An aspartate in an Asp-Thr-Gly motif, the signature of aspartic peptidases, marked the binding site on the target, a peptidase A2 domain-containing protein from unclassified Deltaproteobacteria.

Target sequence: MADFKYELLKGVPFLTAIITGKHLQFSGRFIVDTGAAMTIIRTPRIDALGYSANEALRVFNVESVIGKEKGYTIRIKKFEIFNKYFDDFEVAALDLPSHYHIDGLIGMNVLGQFDWCMHPKEDIISLR

Starting 65-residue minibinder: SDAELYKFKFDKNITMYLLFHKGEIYIFHYDKKKKTAYILHDGKAETIKMSEEELEEEIKKIIES

Predicted complex (target, then binder):
Amino acid sequence: MADFKYELLKGVPFLTAIITGKHLQFSGRFIVDTGAAMTIIRTPRIDALGYSANEALRVFNVESVIGKEKGYTIRIKKFEIFNKYFDDFEVAALDLPSHYHIDGLIGMNVLGQFDWCMHPKEDIISLR
Amino acid sequence: SDAELYKFKFDKNITMYLLFHKGEIYIFHYDKKKKTAYILHDGKAETIKMSEEELEEEIKKIIES
Repeated sequence: MADFKYELLKGVPFLTAIITGKHLQFSGRFIVDTGAAMTIIRTPRIDALGYSANEALRVFNVESVIGKEKGYTIRIKKFEIFNKYFDDFEVAALDLPSHYHIDGLIGMNVLGQFDWCMHPKEDIISLR
Repeated sequence: SDAELYKFKFDKNITMYLLFHKGEIYIFHYDKKKKTAYILHDGKAETIKMSEEELEEEIKKIIES
């Protein structure tokens, strides 16, 4: 019923989503990742929205090239994509690298809310 | 060398790997229950049956290539 154009960068699809926190909102670039159960937002964006790890719902371990660190989940005020709102939306906060202006990954807790399909020859995602 | 590999254990069953190597992005999700690896790279998403050890060996091969 509705078509949404995505950007292909280095072979991965990106979509724009709007994330709203305590007193700010950002338009962010997100990898579409059907393999992810949960949506991920870079920790610096979560910080800029006015949140901190003190508000975490869950904490989990992260291993990277610099060692072991902590990630967490947190509820943000709103996540908006596909002209839909997700209020009090739980996301994972991870200190992802900022290469290619990645702000996060969109997982199945968003994508699974829709009956969607991807049309690679047109660079679109269609929703019913 | 110039590989950046991140490993995220969200729960006891699902591990995500994010690899930046030679200007490319690789995303892997390993499901311990299903013994499958979801692989997103080069415009392609596929799910392959393998052990996590096999997945980690494949990641090492990519880094070393």

All structures and binding outcomes below were predicted, and no affinity was measured. Each step mutated the current lead, initially the starting design, and was compared with it. Mutations were carried forward only when a variant became the lead.

## Step 1: position 29

The binder's third strand was mutated from H to E at position 29. The histidine had hydrogen-bonded to target D33 and the G35 backbone and rested against A36. When this mutation was modeled, the complex was severely destabilized. No reliable binding mode emerged, probably because glutamate brought a negative charge beside D33 and could not replace the histidine as a hydrogen-bond donor.

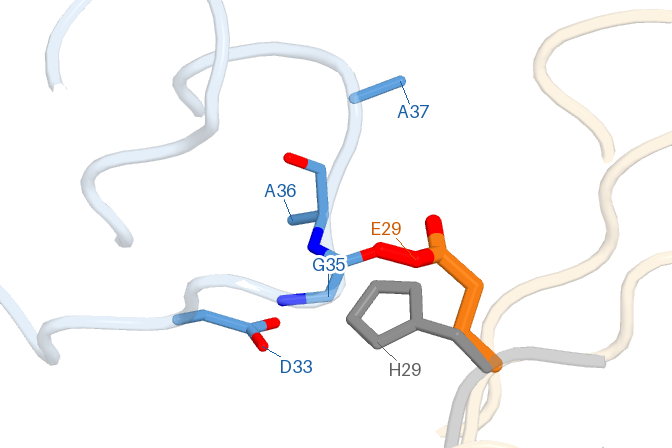
H to E at position 29 near target D33, G35 and A36, with the old side chain gray, the new one orange and target residues blue. The close-ups each come from a single predicted structure, whose polar contacts are dashed; the text follows the consensus of the predictions, so the two can differ.

## Step 2: positions 10 and 43

Two binder loops were mutated, F to R at position 10 and G to A at position 43. The phenylalanine had contacted target I40, F60 and A92, and the glycine had shared a backbone hydrogen bond with target G11. Modeling suggested that the binder retained its affinity. Arginine kept only the F60 contact, while alanine preserved the bond and reached target L8. The mutations may have been individually mild or mutually offsetting.

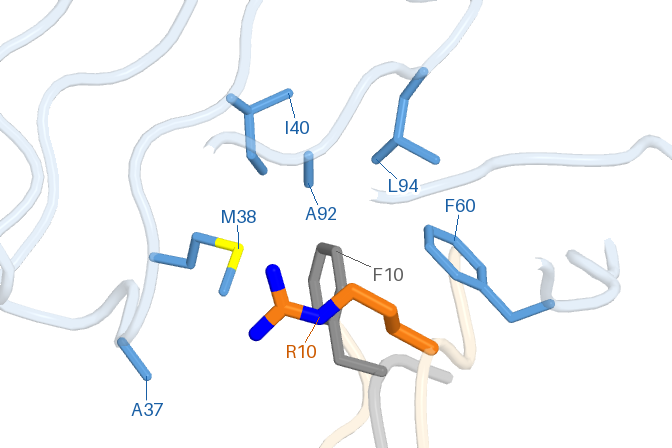
F to R at position 10, with target I40, F60 and A92.

## Step 3: position 3

The mutation A to R at position 3 replaced a loop residue that had grazed target V65. The variant was predicted to keep the affinity of the current lead. Arginine formed salt bridges with target E69 and D95, although binder M16 and H29 lost contacts elsewhere. Exposed salt bridges compete with water, which may have limited their value.

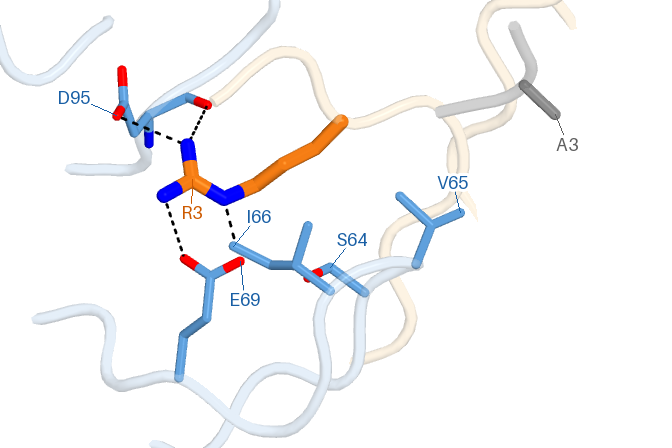
A to R at position 3, with target V65, E69 and D95 and the old binder superposed on the new pose.

## Step 4: position 40

In the binder's fourth strand, L to W at position 40 replaced a side chain that lay against target V12. With this mutation modeled, the complex was greatly destabilized. The binder could not be placed with confidence, suggesting that the space beside V12 was too tight for an indole ring.

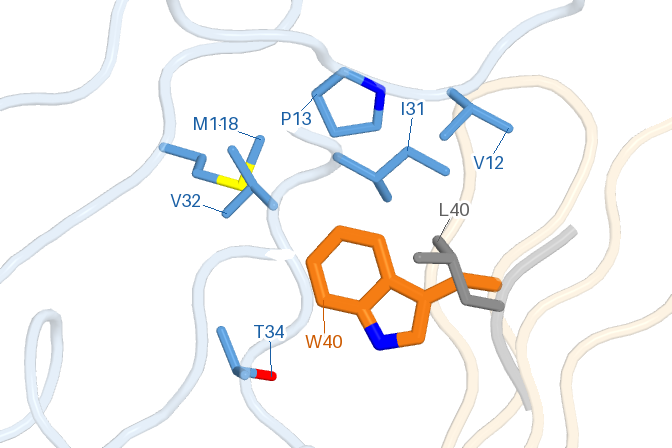
L to W at position 40, with target V12, P13 and I31.

## Step 5: positions 6 and 8

The binder's first strand received Y to P at position 6 and F to A at position 8. The tyrosine had touched target S64 and P97, and the phenylalanine V62 and L94. Modeling suggested that the binder lost affinity. Proline retained only P97, alanine met F60, and binder K9 gained a backbone hydrogen bond with target N61. Proline suits strands poorly, but this step could not separate the two mutations.

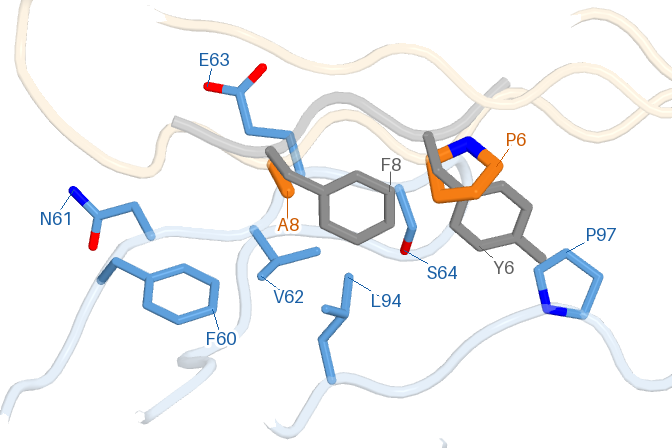
Y to P at position 6 and F to A at position 8, with target F60, V62, L94 and P97.

## Step 6: position 29

The mutation H to I at position 29 replaced the binder's hydrogen-bonding partner for target D33 and G35. The variant was predicted to lose much of its affinity. No dependable pose was found. Isoleucine, though uncharged, presumably left D33 covered without a partner, which together with the glutamate result pointed to a need for a donor.

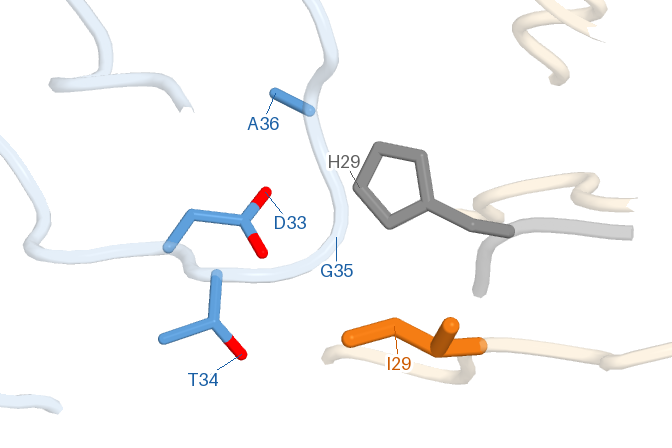
H to I at position 29, with target D33, T34, G35 and A36.

## Step 7: position 25

In the binder's third strand, I to S at position 25 replaced a side chain nestled among target K10, V12 and Y100. When it was modeled, the complex was strongly destabilized. The binder's placement became uncertain, likely because a small, polar serine could not fill this largely nonpolar recess.

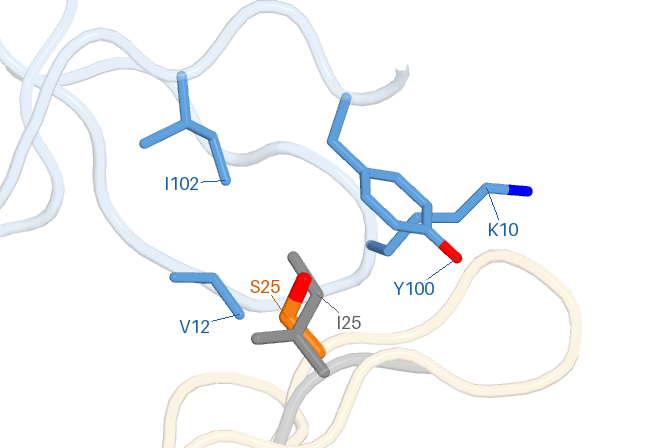
I to S at position 25, with target K10, V12 and Y100.

## Step 8: position 6

The mutation Y to I at position 6 replaced the ring lying against target S64 and P97. Modeling suggested that the binder gained affinity, and the variant became the current lead. Isoleucine contacted target L96 instead, and binder L18 reached target L105, while some contacts of binder M16 and H29 were lost. A branched, strand-favoring side chain may have fitted this hydrophobic patch better.

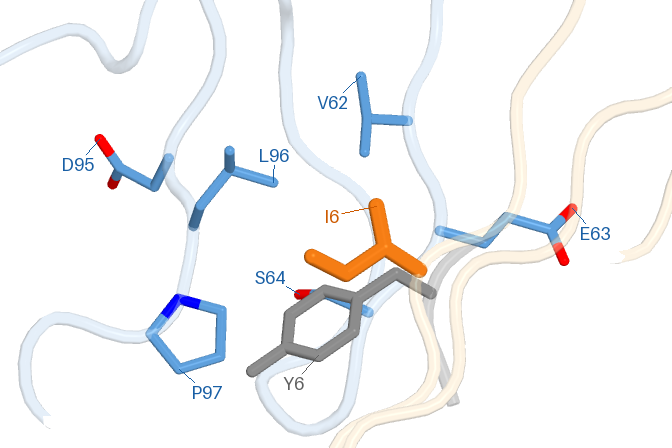
Y to I at position 6, with target S64, L96 and P97.

## Step 9: position 27

In the binder's third strand, I to L at position 27 altered a residue touching target I31. The variant was expected to bind about as well as the current lead. Leucine leaned toward target D33, and binder I25 picked up I31. The position apparently tolerated a change in branching.

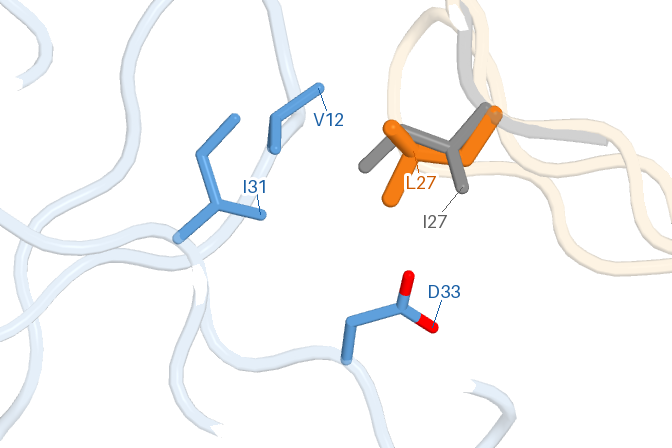
I to L at position 27, with target V12, I31 and D33.

## Step 10: position 8

The mutation F to H at position 8 replaced a ring surrounded by target I40, F60, V62 and L94. In the model, the complex was severely destabilized. No trustworthy pose remained, plausibly because histidine's polar nitrogens would have been buried among hydrophobic residues.

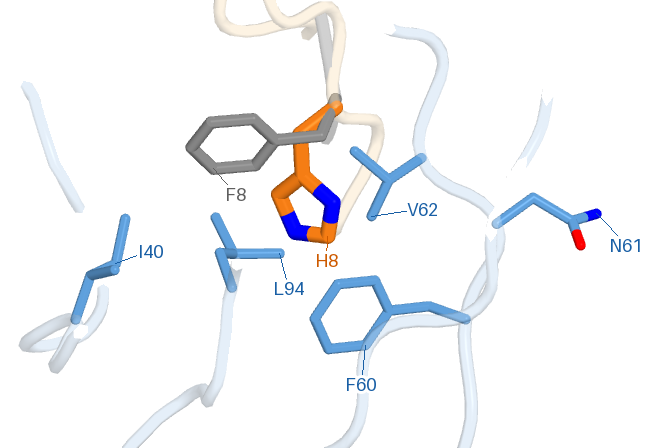
F to H at position 8, with target I40, F60, V62 and L94.

## Step 11: positions 24 and 64

This step combined E to L at position 24, in the binder's third strand, with E to A at position 64, in its helix. The former glutamate had brushed target K10 and Y100, and the latter had made no consistent contact. Modeling suggested a gain in affinity, and the variant became the current lead. Leucine lay along K10, binder I25 gained a backbone hydrogen bond with that lysine, and A64 stayed clear of the target. Location made position 24 the likelier contributor, though the pair was tested together.

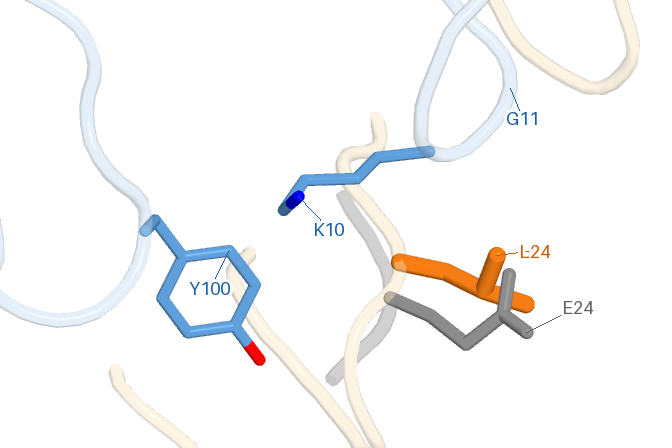
E to L at position 24, with target K10, G11 and Y100.

## Step 12: position 9

In the binder's first strand, K to N at position 9 replaced a residue in marginal contact with target F60 and N61. The variant was predicted to keep the current lead's affinity. Asparagine was equally peripheral, suggesting that this side chain mattered little.

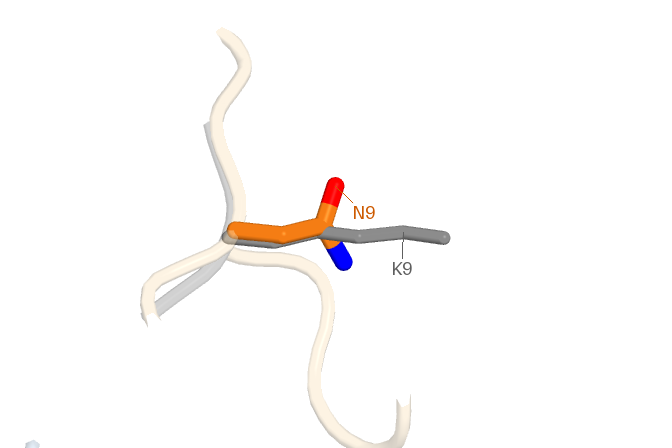
K to N at position 9, with no target residue close enough to be drawn.

## Step 13: position 25

The mutation I to Q at position 25 replaced a residue now enclosed by target K10, V12, I31, Y100 and I102, and backbone-bonded to K10. When it was modeled, the complex was greatly destabilized. No binding mode was convincing. Since glutamine fared as poorly as the smaller serine, the recess seemed to require hydrophobicity and not merely bulk.

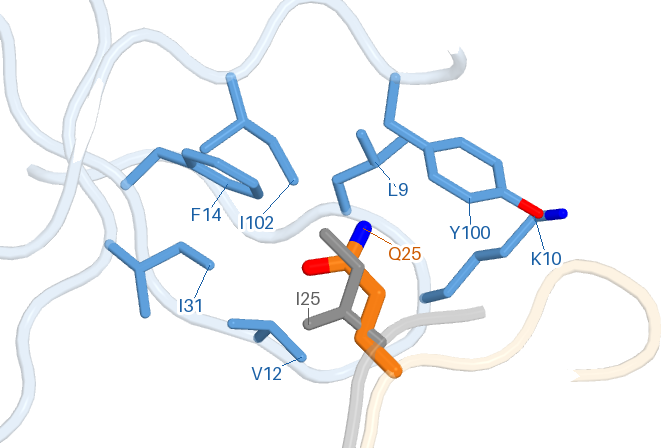
I to Q at position 25, with target K10, V12, I31, Y100 and I102.

## Step 14: position 8

The mutation F to A at position 8, now made alone, removed the ring from among target I40, F60, V62 and L94. Modeling suggested that the binder gained affinity, and the variant became the current lead. Alanine touched only F60, but binder I6 reached target L94, binder M16 regained target I40, and binder K9 formed a backbone hydrogen bond with target N61. A small nonpolar residue may have let the strand settle closer without burying polar atoms, as histidine would. This cast suspicion on the proline in step 5, although the background differed.

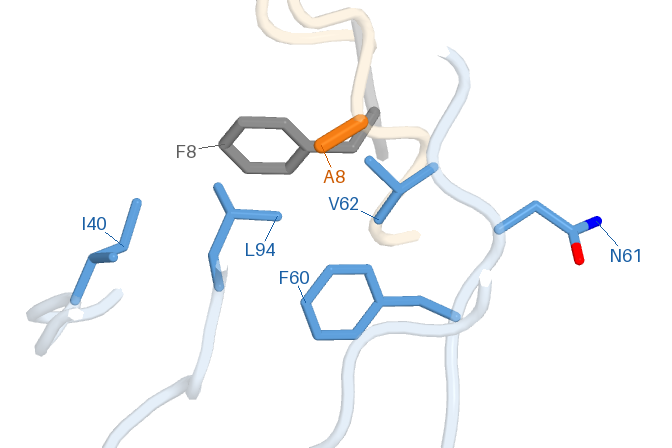
F to A at position 8, with target I40, F60, V62 and L94.

## Step 15: positions 5 and 6

The binder's first strand received L to Y at position 5 and I to Y at position 6. The leucine had skimmed target E63, S64 and V65, and the isoleucine had contacted L94 and L96. The variant was predicted to lose affinity. Binder Y5 and Y6 hydrogen-bonded to the backbone of target V65 and D95, respectively, but Y6 traded both leucines for S64 and P97. Losing that hydrophobic fit was a likely cause, consistent with step 8, though Y5 may have contributed.

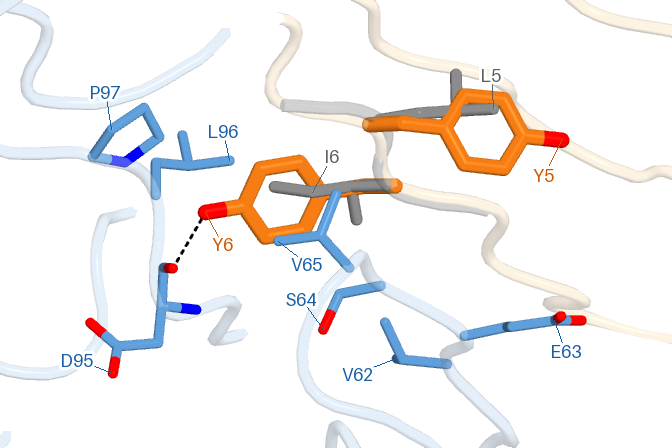
L to Y at position 5 and I to Y at position 6, with target S64, V65, D95, L96 and P97.

## Step 16: position 24

The mutation L to E at position 24 reverted the residue lying along target K10. When it was modeled, the complex was destabilized. Glutamate scarcely reached K10, and backbone hydrogen bonds from binder I25 to target K10 and from binder H21 to target Y100 disappeared. This isolated a benefit of leucine, which probably steadied the strand against the lysine's hydrocarbon stem better than an opposite charge did.

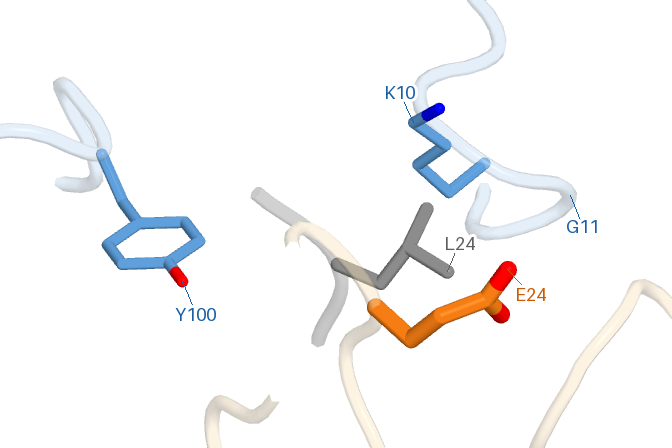
L to E at position 24, with target K10, G11 and Y100.

## Step 17: positions 10 and 27

This step paired F to N at position 10 with I to V at position 27. The phenylalanine had contacted target I40 and F60 and made a backbone hydrogen bond to R58, and the isoleucine had touched target I31 and L105. Modeling suggested that affinity was retained. Asparagine kept R58 and F60, and valine kept L105. As in step 2, the aromatic ring appeared dispensable.

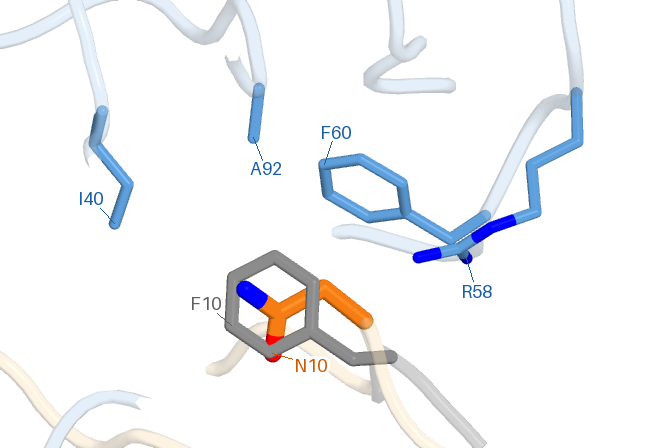
F to N at position 10, with target I40, R58 and F60.

## Step 18: position 27

Made alone, I to V at position 27 shortened the side chain touching target I31 and L105. The variant was expected to match the current lead's affinity. Valine lost I31, while binder L18 gained target L105, perhaps compensating. This also implied that the asparagine in step 17 had little effect.

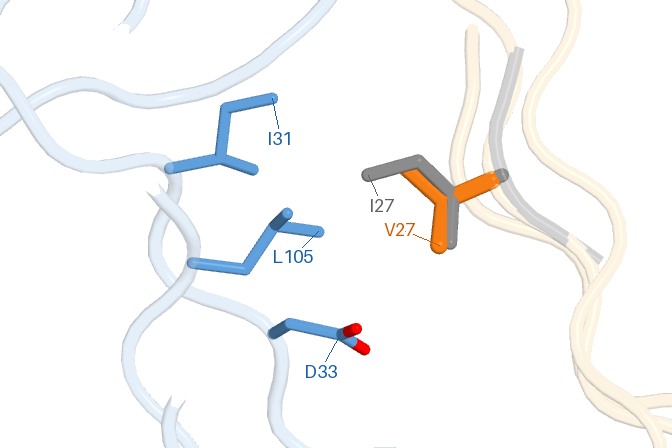
I to V at position 27, with target I31, D33 and L105.

## Final design and target preferences

The best design came from step 14 and carried Y to I at position 6, F to A at position 8, E to L at position 24 and E to A at position 64. It was predicted, with a confident interface, to bind far better than the starting design.

Final sequence: SDAELIKAKFDKNITMYLLFHKGLIYIFHYDKKKKTAYILHDGKAETIKMSEEELEEEIKKIIAS

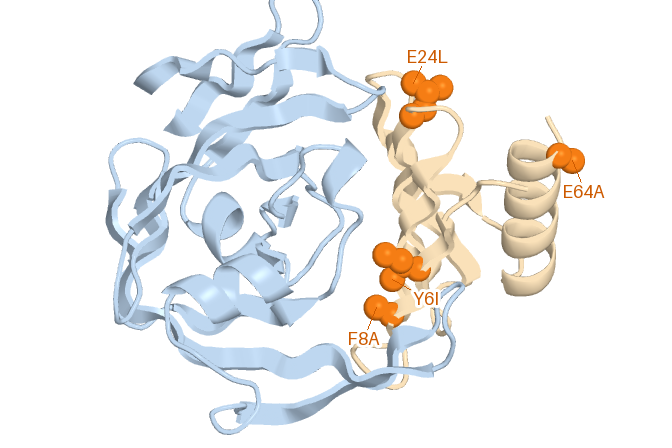
The final complex, with the target pale blue, the binder pale orange and side chains differing from the start as orange spheres.

The predictions favored a binder whose strands made backbone hydrogen bonds with target N61 and E63 on one side and K10 and G11 on the other. The key side chains were histidine at binder position 29, facing target D33, isoleucine at 25, in the recess by target V12, I31 and Y100, and leucine at 40, beside target V12. Isoleucine at 6 against target L94 and L96, a small alanine at 8 by target F60, and leucine at 24 along target K10 each improved predicted binding. Binder F20 and Y38 also lay in the interface but were untested.

Binder position 27 accepted isoleucine, leucine or valine, and positions 3, 9 and 10 tolerated the polar residues tried. The predictions disfavored an acidic or aliphatic residue at 29, polar residues at 25, histidine at 8, tryptophan at 40, glutamate at 24, and tyrosine or probably proline at 6.